# Reading an antibody interface with a bacterial redoxin

The starting design is an antibody Fv modelled against a bacterial redoxin domain-containing protein.

Target: MTSSWKRSAATLAVFVITLAGCASQAQKGLEKPPSSKPASTRNAAPNFTLKDVDGKPVSLADYKGKVVLLNFWATWCGPCKIEIPWFIEFQKTYKDKGFTVIGVALDDEGWEAVKPYISDKQVNYPVVTGTTAVEQLYGGIDALPTTFIIDKEGRIANTHVGLVSRKEYESDINELLQ

Starting Fv: VH: QVQLQQSGADLVRPGASVKLSCTASGFFIAFFRLHWVKQRPEQGLEWIGRITAEAGRTKYAPKFQDKATLTADTSSNTAYLQLSSLTSEDTAVYYCGRFSSYDSWGQGTTLTVSS VL: DIVMTQSQKLMSTSVGDRVSITCKASQIVDIIVAWYQQKPGQSPKPLIYLASKRHTGVPDRFTGSGSGTDFTLTINNVQSDDLADYFCLQNYVLPYTFGAGTKLELK

Predicted structure:
């Protein structure tokens, strides 16, 4: 098979870029906690109303007054699964201080895939299934995980694409709670 | 520098099948949904479907549900479009790409179905 | 399926002009419309997403506007390099659907 250089070159280029992208974000989180954008430069988070596992409407606008960690994820996304235990602990730690996580699951199977997963992991925060429209309003969620840190006024203070450190999230949350 | 390199032009007979490829550089397809689009001069641009490469999960436009099969190989960073039971209606340029803020397109593959 | 209608199939213009290309959706698509430029023998080049956001490297003379069902791509100070086909896309719901295109040519 005369394609060995082609496979090796393509694999190396792809592997390096993925490692550099993911590793760079995680390393940046460890080296320098990200700071939120100044309030005057923040854009409003696009509103949505989506249904939870019980069919109850969840609207982002109803969470004004709270810091929101809005996480786009899927049950098949490996890096997403690494973050979810941290979000469960954040919900316990910060819920009574004006904070919530909201998970937006992007599984094509909807609740058929999502419901068993969140039950098994004992997810303690609101989870909804996403729509193409909501993904697009947030810039097109084609990379997972993607997480938006939303301030108490409903504005996007920070955006995380890919896996970042737990410490980076805690820095974002604590900054906005004060 | 994001690039999507598509396979070369192909000439096939009616009734055959063909598999077109799209190899990414500058990003890992495992983290992205990849889309396929058909272009004919008189019918314009038509969205065929998308694949979530890590899981092999697909969505198709209804008119392509029985015509197209999308697959991906994350180890080679390559997505594939297979077209079955080819007719002259399948003569077109086929693009792979990403949309929205990540929008980028391959150079296209010309498929000609001729007896 | 949502139909995206570009009523102007062909537009003639001169260098330096301001041109507006319209696109109408058959139902509400919020601001979730993109615009593409395509030259002969080339793949579509992304210009605008979310009705009005320019992609990196797109000149400021390209502006997008609209919401709901009515969308406009405006080209200010048309250059000879801007002579191409222009397509709108709704990516609000699946299946994604494109307008039939508007060809911009020099008169």
């Amino acid at each position: 098979m005369t394609s060995s250089w082609k496979r090796s070159a393509a694999t190396l280029a792809v592997f390096v870029i993925t490692l550099a992208g993911c590793a760079s974000q995680a390393q940046k989180g460890l080296e320098k906690p990200p700071s939120s954008k100044p309030a005057s430069t923040r854009n409003a988070a696009p509103n949505f109303t989506l249904k939870d596992v019980d069919g109850k409407p969840v609207s982002l606008a109803d969470y004004k007054g709270k810091v929101v960690l809005l996480n786009f994820w899927a049950t098949w996304c490996g890096p997403c699964k690494i973050e979810i235990p941290w979000f469960i602990e954040f919900q316990k730690t910060y819920k009574d201080k004006g904070f919530t996580v909201i998970g937006v699951a992007l599984d094509d199977e909807g609740w058929e895939a999502v419901k068993p997963y969140i039950s098994d992991k004992q997810v303690n925060y609101p989870v909804v299934t996403g729509t193409t429209a909501v993904e697009q309003l947030y810039g097109g969620i084609d990379a997972l995980p993607t997480t938006f840190i939303i301030d108490k006024e409903g504005r996007i203070a920070n955006t995380h694409v890919g896996l970042v450190s737990r410490k980076e999230y805690e820095s974002d949350i604590n900054e906005l709670l004060q | 520098q994001v690039q999507l390199q598509q396979s070369g032009a192909d000439l096939v007979r009616p009734g055959a099948s063909v598999k077109l490829s799209c190899t990414a550089s500058g990003f890992f397809i495992a983290f992205f949904r990849l889309h396929w689009v058909k272009q004919r001069p008189e019918q314009g641009l038509e969205w065929i479907g998308r694949i979530t490469a890590e899981a092999g999960r697909t969505k198709y436009a209804p008119k392509f549900q029985d015509k197209a099969t999308l697959t991906a190989d994350t180890s080679s960073n390559t997505a594939y479009l297979q077209l079955s039971s080819l007719t002259s209606e399948d003569t077109a340029v086929y693009y792979c790409g990403r949309f929205s803020s990540y929008d980028s397109w391959g150079q296209g593959t010309t498929l000609t179905v001729s007896s | 399926d949502i139909v995206m209608t570009q009523s102007q199939k062909l537009m003639s213009t001169s260098v330096g002009d301001r041109v507006s290309i319209t696109c109408k959706a058959s139902q509400i698509v919020d601001i979730i419309v993109a615009w593409y430029q395509q030259k002969p023998g080339q793949s579509p080049k992304p210009l605008i997403y979310l009705a009005s956001k320019r992609h990196t490297g797109v000149p400021d003379r390209f502006t997008g506007s609209g919401s709901g069902t009515d969308f406009t791509l405006t080209i200010n100070n048309v250059q000879s390099d801007d002579l191409a086909d222009y397509f709108c896309l709704q990516n609000y719901v699946l299946p994604y659907t494109f307008g039939a295109g508007t060809k911009l040519e020099l008169k």

Numbering is sequential along each chain. H: and L: mark the antibody's heavy and light chains, and unprefixed residues are the target's. All structures, and all judgements of whether binding rises, falls or holds, are computed rather than measured.

The light chain rests on the helix bearing Ala133, Gln136 and Leu137. In the heavy chain, CDR-H2 lies against Trp76, CDR-H1 reaches Asp142 and Ala143, and CDR-H3 hydrogen-bonds to Gln136 and Gly139. Each candidate is compared with the parent, the best design so far.

## 1. A hydroxyl in CDR-H1

H:Phe31 only grazes Asp142, Ala143 and Leu144. What does H:p.Phe31Tyr do?

The swap is predicted to be neutral, and the parent stays. Tyrosine sits just as loosely, so its hydroxyl seems to add little.

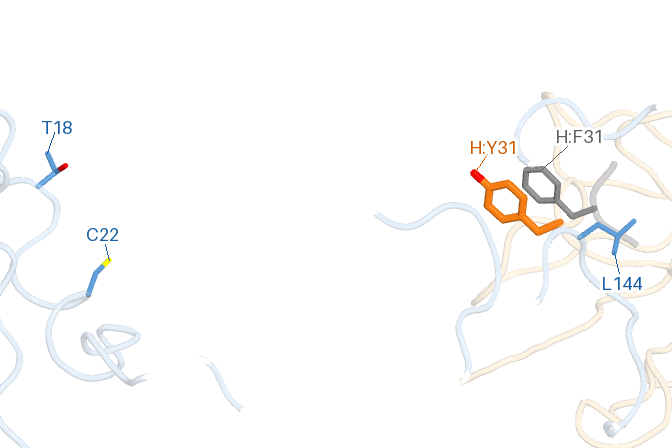
H:p.Phe31Tyr with Thr18, Cys22 and Leu144, showing the old side chain in gray, the new in orange and the target in blue. Here and below, any dashes link polar atoms that lie close in one sampled model; some don't hold up in repeat predictions, and the text doesn't count them.

## 2. Two CDR-H1 rings

H:Phe28 lies against Phe15 and Thr18, near the target's N-terminus. What if it changes alongside the loosely placed H:Phe31, in H:p.Phe28Ser/p.Phe31Tyr?

Computed binding goes up, and this becomes the parent. H:Ser28 has no lasting contact, but H:Tyr31 now meets Pro79 and forms a backbone hydrogen bond with Leu144. Since tyrosine alone made no difference, removing the ring at H:28 probably lets the loop settle.

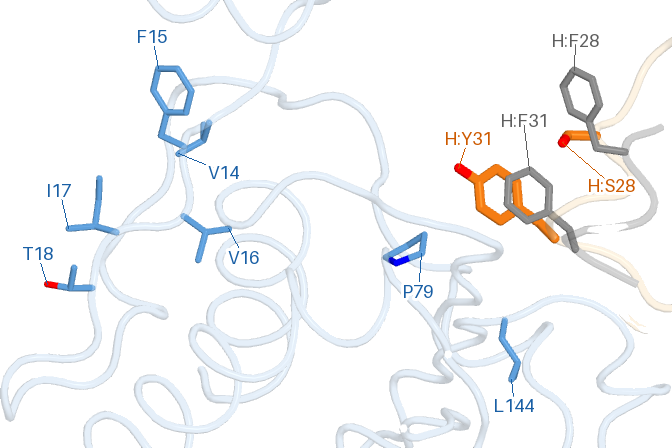
H:p.Phe28Ser/p.Phe31Tyr with target residues including Phe15, Thr18, Pro79 and Leu144.

## 3. A hydroxyl beside Trp76

H:Ala55 rests on Trp76. Does a change as small as H:p.Ala55Ser matter?

It is predicted to be severely damaging and is dropped. Serine still touches Trp76, so the contacts offer no explanation. Burying a hydroxyl against the indole may be costly.

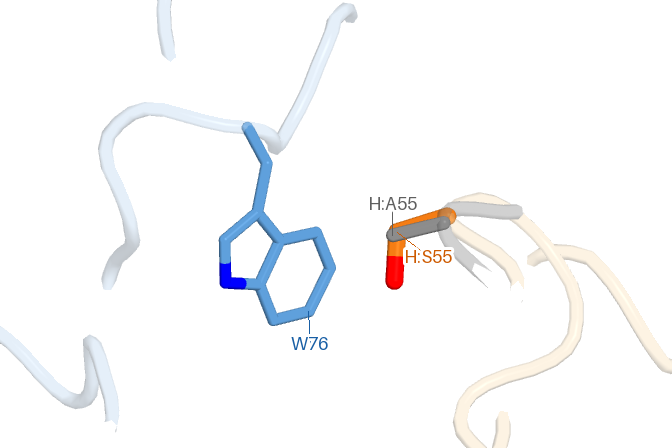
H:p.Ala55Ser beside Trp76.

## 4. Bulk and charge

H:Ala55 touches Trp76, while H:Ser100 in CDR-H3 hydrogen-bonds to Gln136. How does H:p.Ala55Trp/p.Ser100Asp fare?

This candidate is predicted to bind far worse and is discarded. No reliable pose emerges. Tryptophan could crowd Trp76, or aspartate could repel Asp142, but the effects cannot be separated.

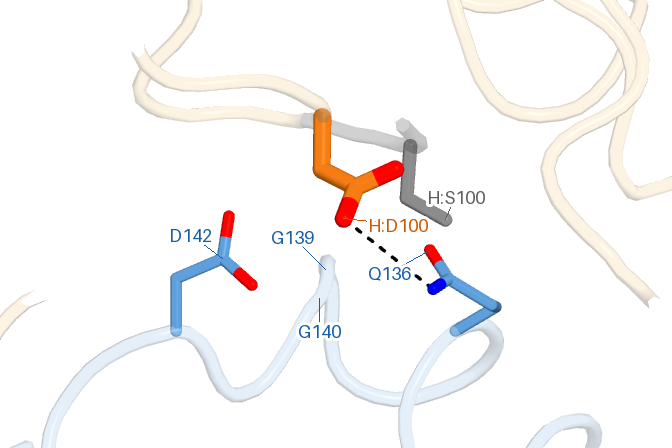
H:p.Ser100Asp with Gln136, Gly139, Gly140 and Asp142.

## 5. Shorter side chains in CDR-H2

H:Arg57 leans on Trp76 and forms a salt bridge with Glu109, while H:Thr58 has no stable target contact. What follows from H:p.Arg57Ser/p.Thr58Ala?

Computed binding rises sharply, giving a new parent. H:Ser57 merely brushes Asp108 and Glu109, and H:Ala58 stays uninvolved. However, H:Tyr31 gains Trp76, and H:Arg50 replaces H:Lys59 in a salt bridge with Asp108. Shortening the arginine may permit better seating, though neither swap is tested alone.

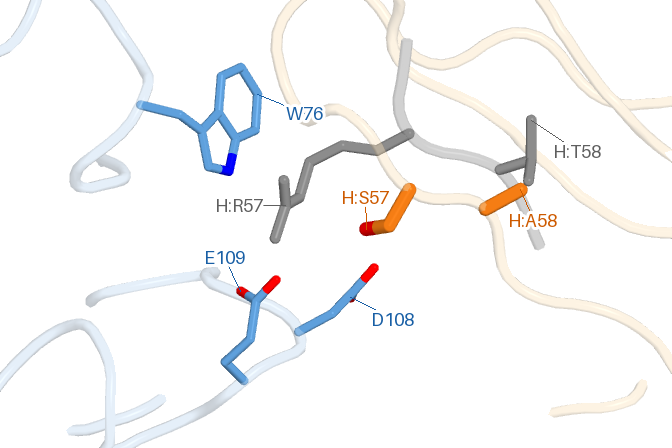
H:p.Arg57Ser/p.Thr58Ala with Trp76, Asp108 and Glu109.

## 6. Glycine in CDR-H1

H:Phe32 packs against Asp142 and Ala143. What happens when H:p.Phe32Gly removes its side chain?

The swap is predicted to be beneficial and is carried forward. Glycine makes little contact, but H:Tyr31 now packs against Ala143 and Leu144, while losing its backbone bond to the latter. H:Arg33 trades its Asp142 contacts for a salt bridge with Asp108. The extra room or flexibility likely helps these neighbors fit.

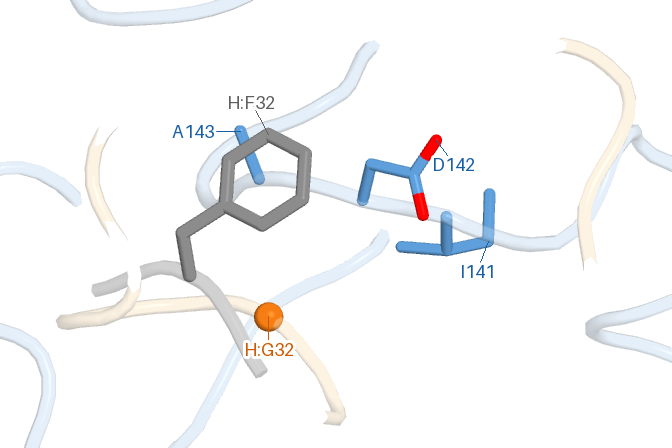
H:p.Phe32Gly with Ile141, Asp142 and Ala143.

## 7. An amine and an amide

H:Ser28 skims Asp142, and H:Gly32 skims Ile141 through Ala143. What do the longer side chains of H:p.Ser28Lys/p.Gly32Asn bring?

Computed binding goes down, so the parent stands. H:Lys28 finds no partner, while H:Asn32 touches Asp142 and hydrogen-bonds to its backbone. That bond may not repay the loss of glycine's freedom, although lysine could also be responsible.

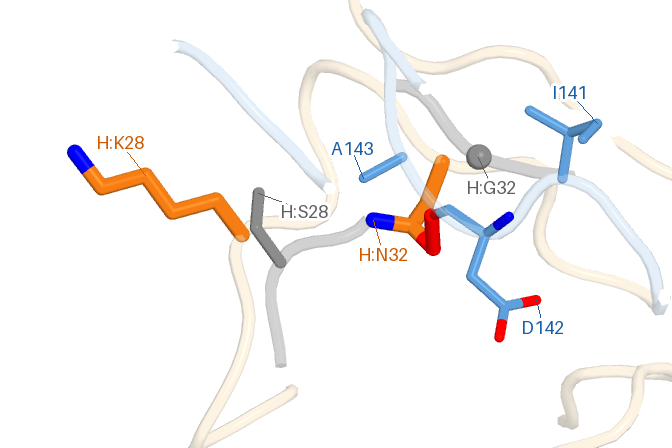
H:p.Ser28Lys/p.Gly32Asn with Ile141, Asp142 and Ala143.

## 8. A hydrophobe at H:54

H:Glu54 in CDR-H2 lies against Trp76. How does H:p.Glu54Ile compare?

It is predicted to be tolerated, without displacing the parent. Isoleucine keeps the contact, suggesting that the charge is dispensable.

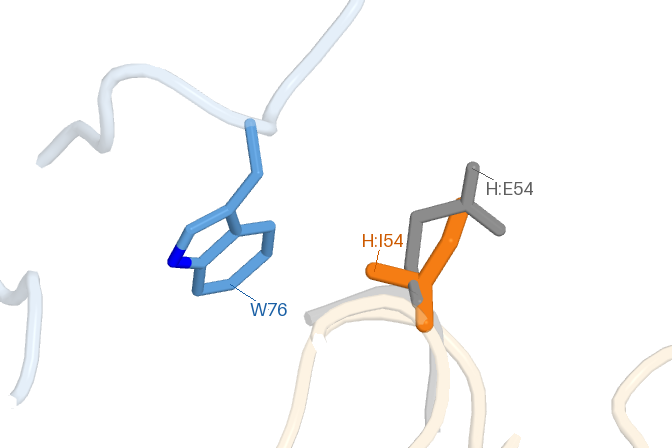
H:p.Glu54Ile beside Trp76.

## 9. A polar residue at H:54

And what if the same Trp76 neighbor becomes smaller, through H:p.Glu54Thr?

Computed binding holds level, and glutamate stays. Threonine also touches Trp76, and H:Tyr31 recovers its backbone bond with Leu144. With three unlike residues doing equally well, this position appears permissive.

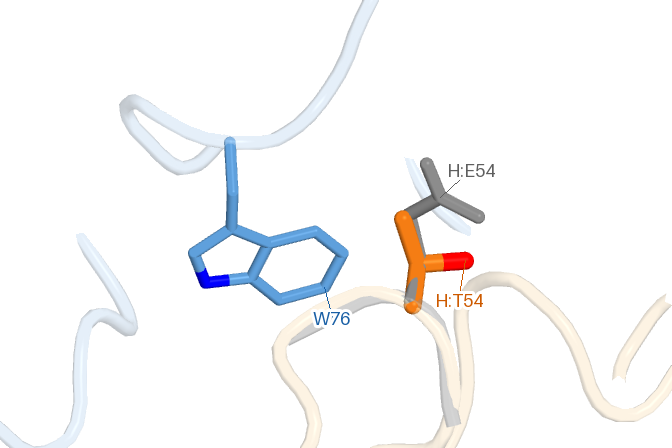
H:p.Glu54Thr beside Trp76, with the old binder overlaid on the new pose.

## 10. A swap in each chain

H:Tyr102 in CDR-H3 hardly reaches Asp142, whereas L:Ile32 in CDR-L1 lies across Ala133, Gln136 and Leu137. What comes of H:p.Tyr102Phe/L:p.Ile32Asn?

The pair is expected to hurt badly and is set aside. The complex cannot be modelled with confidence. An amide on that largely nonpolar helix patch is the likelier cause, though it is not isolated.

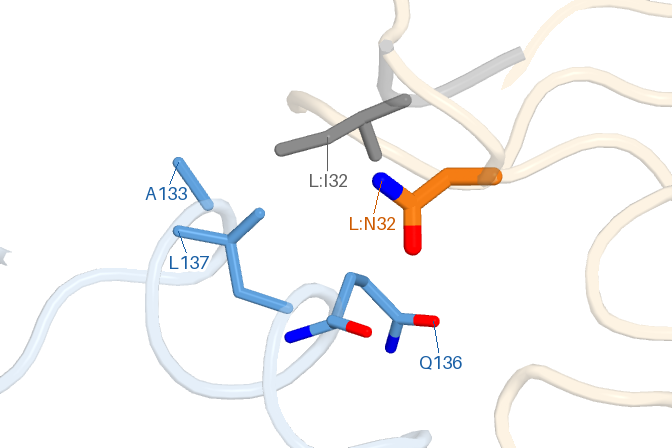
L:p.Ile32Asn with Ala133, Gln136 and Leu137.

## 11. Two glutamates

H:Tyr31 now covers Trp76, Cys77, Pro79, Ala143 and Leu144. L:Tyr96 in CDR-L3 touches Thr132 and hydrogen-bonds to Gln136. What does H:p.Tyr31Glu/L:p.Tyr96Glu do?

It is predicted to be deleterious and is not kept. H:Glu31 barely reaches the target, and L:Glu96 disengages. The pose shifts: H:Phe99 gains Asp142 and H:Ser100 bonds to Gln136, but the salt bridges from H:Arg33 to Asp108 and H:Arg98 to Asp142 disappear. Carboxylates probably suit neither the nonpolar patch nor its acidic surroundings.

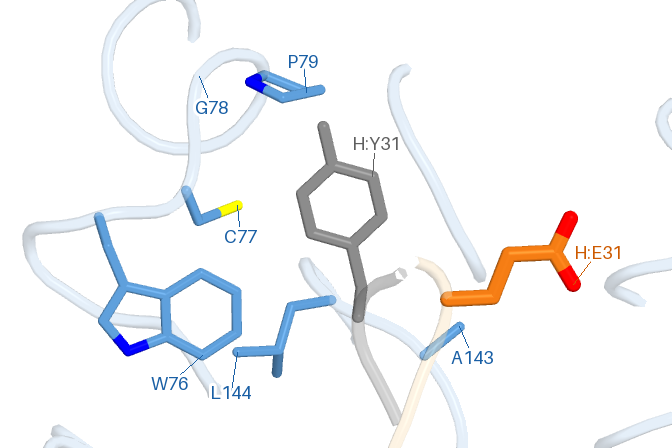
H:p.Tyr31Glu with Trp76 through Pro79, Ala143 and Leu144.

## 12. The same two tyrosines

Given those contacts around Trp76 and Gln136, how does H:p.Tyr31Phe/L:p.Tyr96Lys fare?

This candidate is predicted to bind about equally well, leaving the parent in place. H:Phe31 preserves tyrosine's packing. L:Lys96 only brushes Thr132 and Gln136, and L:Asn91 loses its bond to Gln136. The ring at H:31 seems to matter more than its hydroxyl or the ring at L:96.

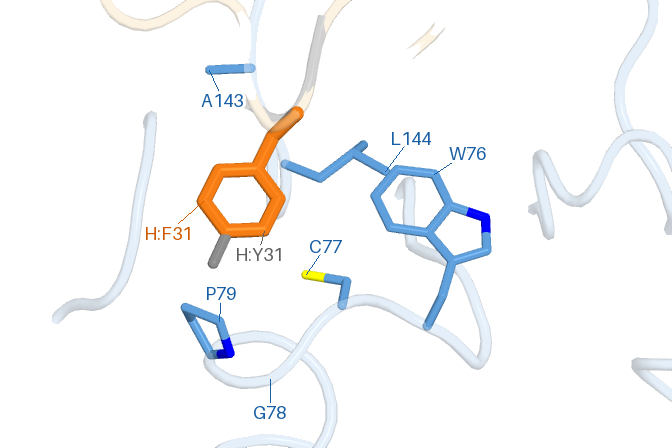
H:p.Tyr31Phe with Trp76 through Pro79, Ala143 and Leu144.

## 13. An acid in CDR-H3

H:Ser101 hydrogen-bonds to the Gly139 backbone through both its main chain and its side chain. What is the effect of H:p.Ser101Asp?

The swap is predicted to be neutral, and serine remains. Aspartate keeps the main-chain bond and packs against Gly139, while H:Tyr31 regains its Leu144 bond. These may offset the lost side-chain bond and the like charge near Asp142.

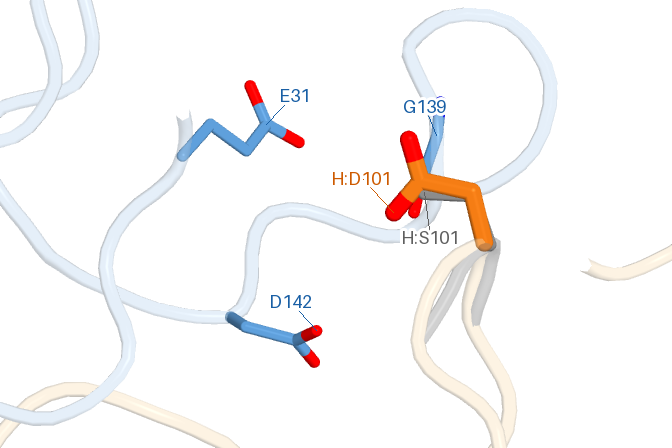
H:p.Ser101Asp with the target's Glu31, Gly139 and Asp142.

## 14. Position 32 in both chains

H:Gly32 lightly touches Ile141 through Ala143, and L:Ile32 covers Ala133, Gln136 and Leu137. What about H:p.Gly32Ile/L:p.Ile32Gln?

Computed binding falls steeply, and the parent is retained. No dependable pose is found. Renewed bulk at H:32 and another amide at L:32 are both plausible causes.

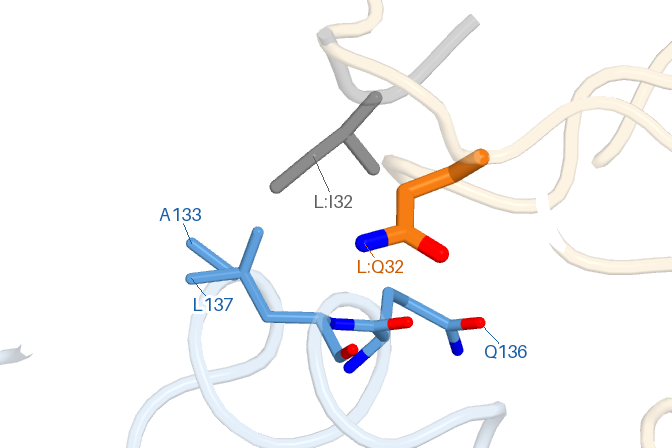
L:p.Ile32Gln with Ala133, Gln136 and Leu137.

## What this target wants

Candidate 6 is the best overall, carrying H:p.Phe28Ser/p.Phe31Tyr/p.Phe32Gly/p.Arg57Ser/p.Thr58Ala. It is predicted to bind far better than the start, through a confidently modelled interface.

Final Fv: VH: QVQLQQSGADLVRPGASVKLSCTASGFSIAYGRLHWVKQRPEQGLEWIGRITAEAGSAKYAPKFQDKATLTADTSSNTAYLQLSSLTSEDTAVYYCGRFSSYDSWGQGTTLTVSS VL: DIVMTQSQKLMSTSVGDRVSITCKASQIVDIIVAWYQQKPGQSPKPLIYLASKRHTGVPDRFTGSGSGTDFTLTINNVQSDDLADYFCLQNYVLPYTFGAGTKLELK

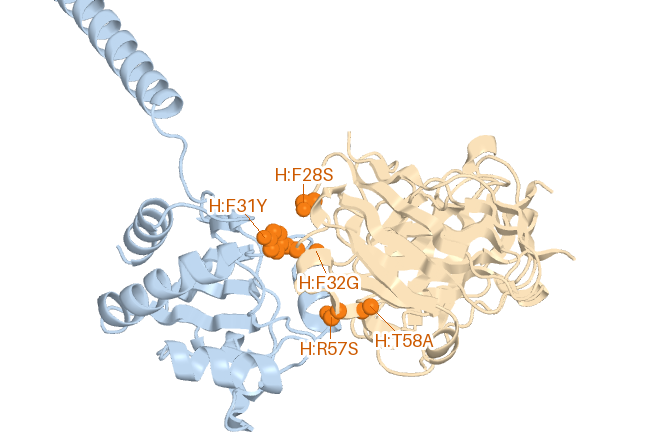
The final complex, with the target pale blue, the binder pale orange and side chains that differ from the start as orange spheres.

The predictions favor an aromatic ring at H:31, covering the patch from Trp76 to Leu144, with serine at H:28 and glycine at H:32 leaving it room. Beside Trp76, they favor alanine at H:55 and the Ser57/Ala58 pair in the heavy chain, while H:54 is flexible in its needs.

Positive charges meet the target's acids in the final model: H:Arg33 pairs with Asp108 and Glu135, H:Arg50 with Asp108, and H:Arg98 with Asp142. H:Ser101 holds the Gly139 backbone. Along the helix, L:Ile31, L:Ile32 and L:Leu50 supply nonpolar packing on Leu137, while L:Asn91 and L:Tyr96 hydrogen-bond to Gln136.

The predictions argue against serine at H:55 and phenylalanine at H:32. Less certainly, because these swaps come only in pairs, they discourage other side chains at H:32, amides at L:32, tryptophan at H:55 with aspartate at H:100, and glutamates at H:31 and L:96.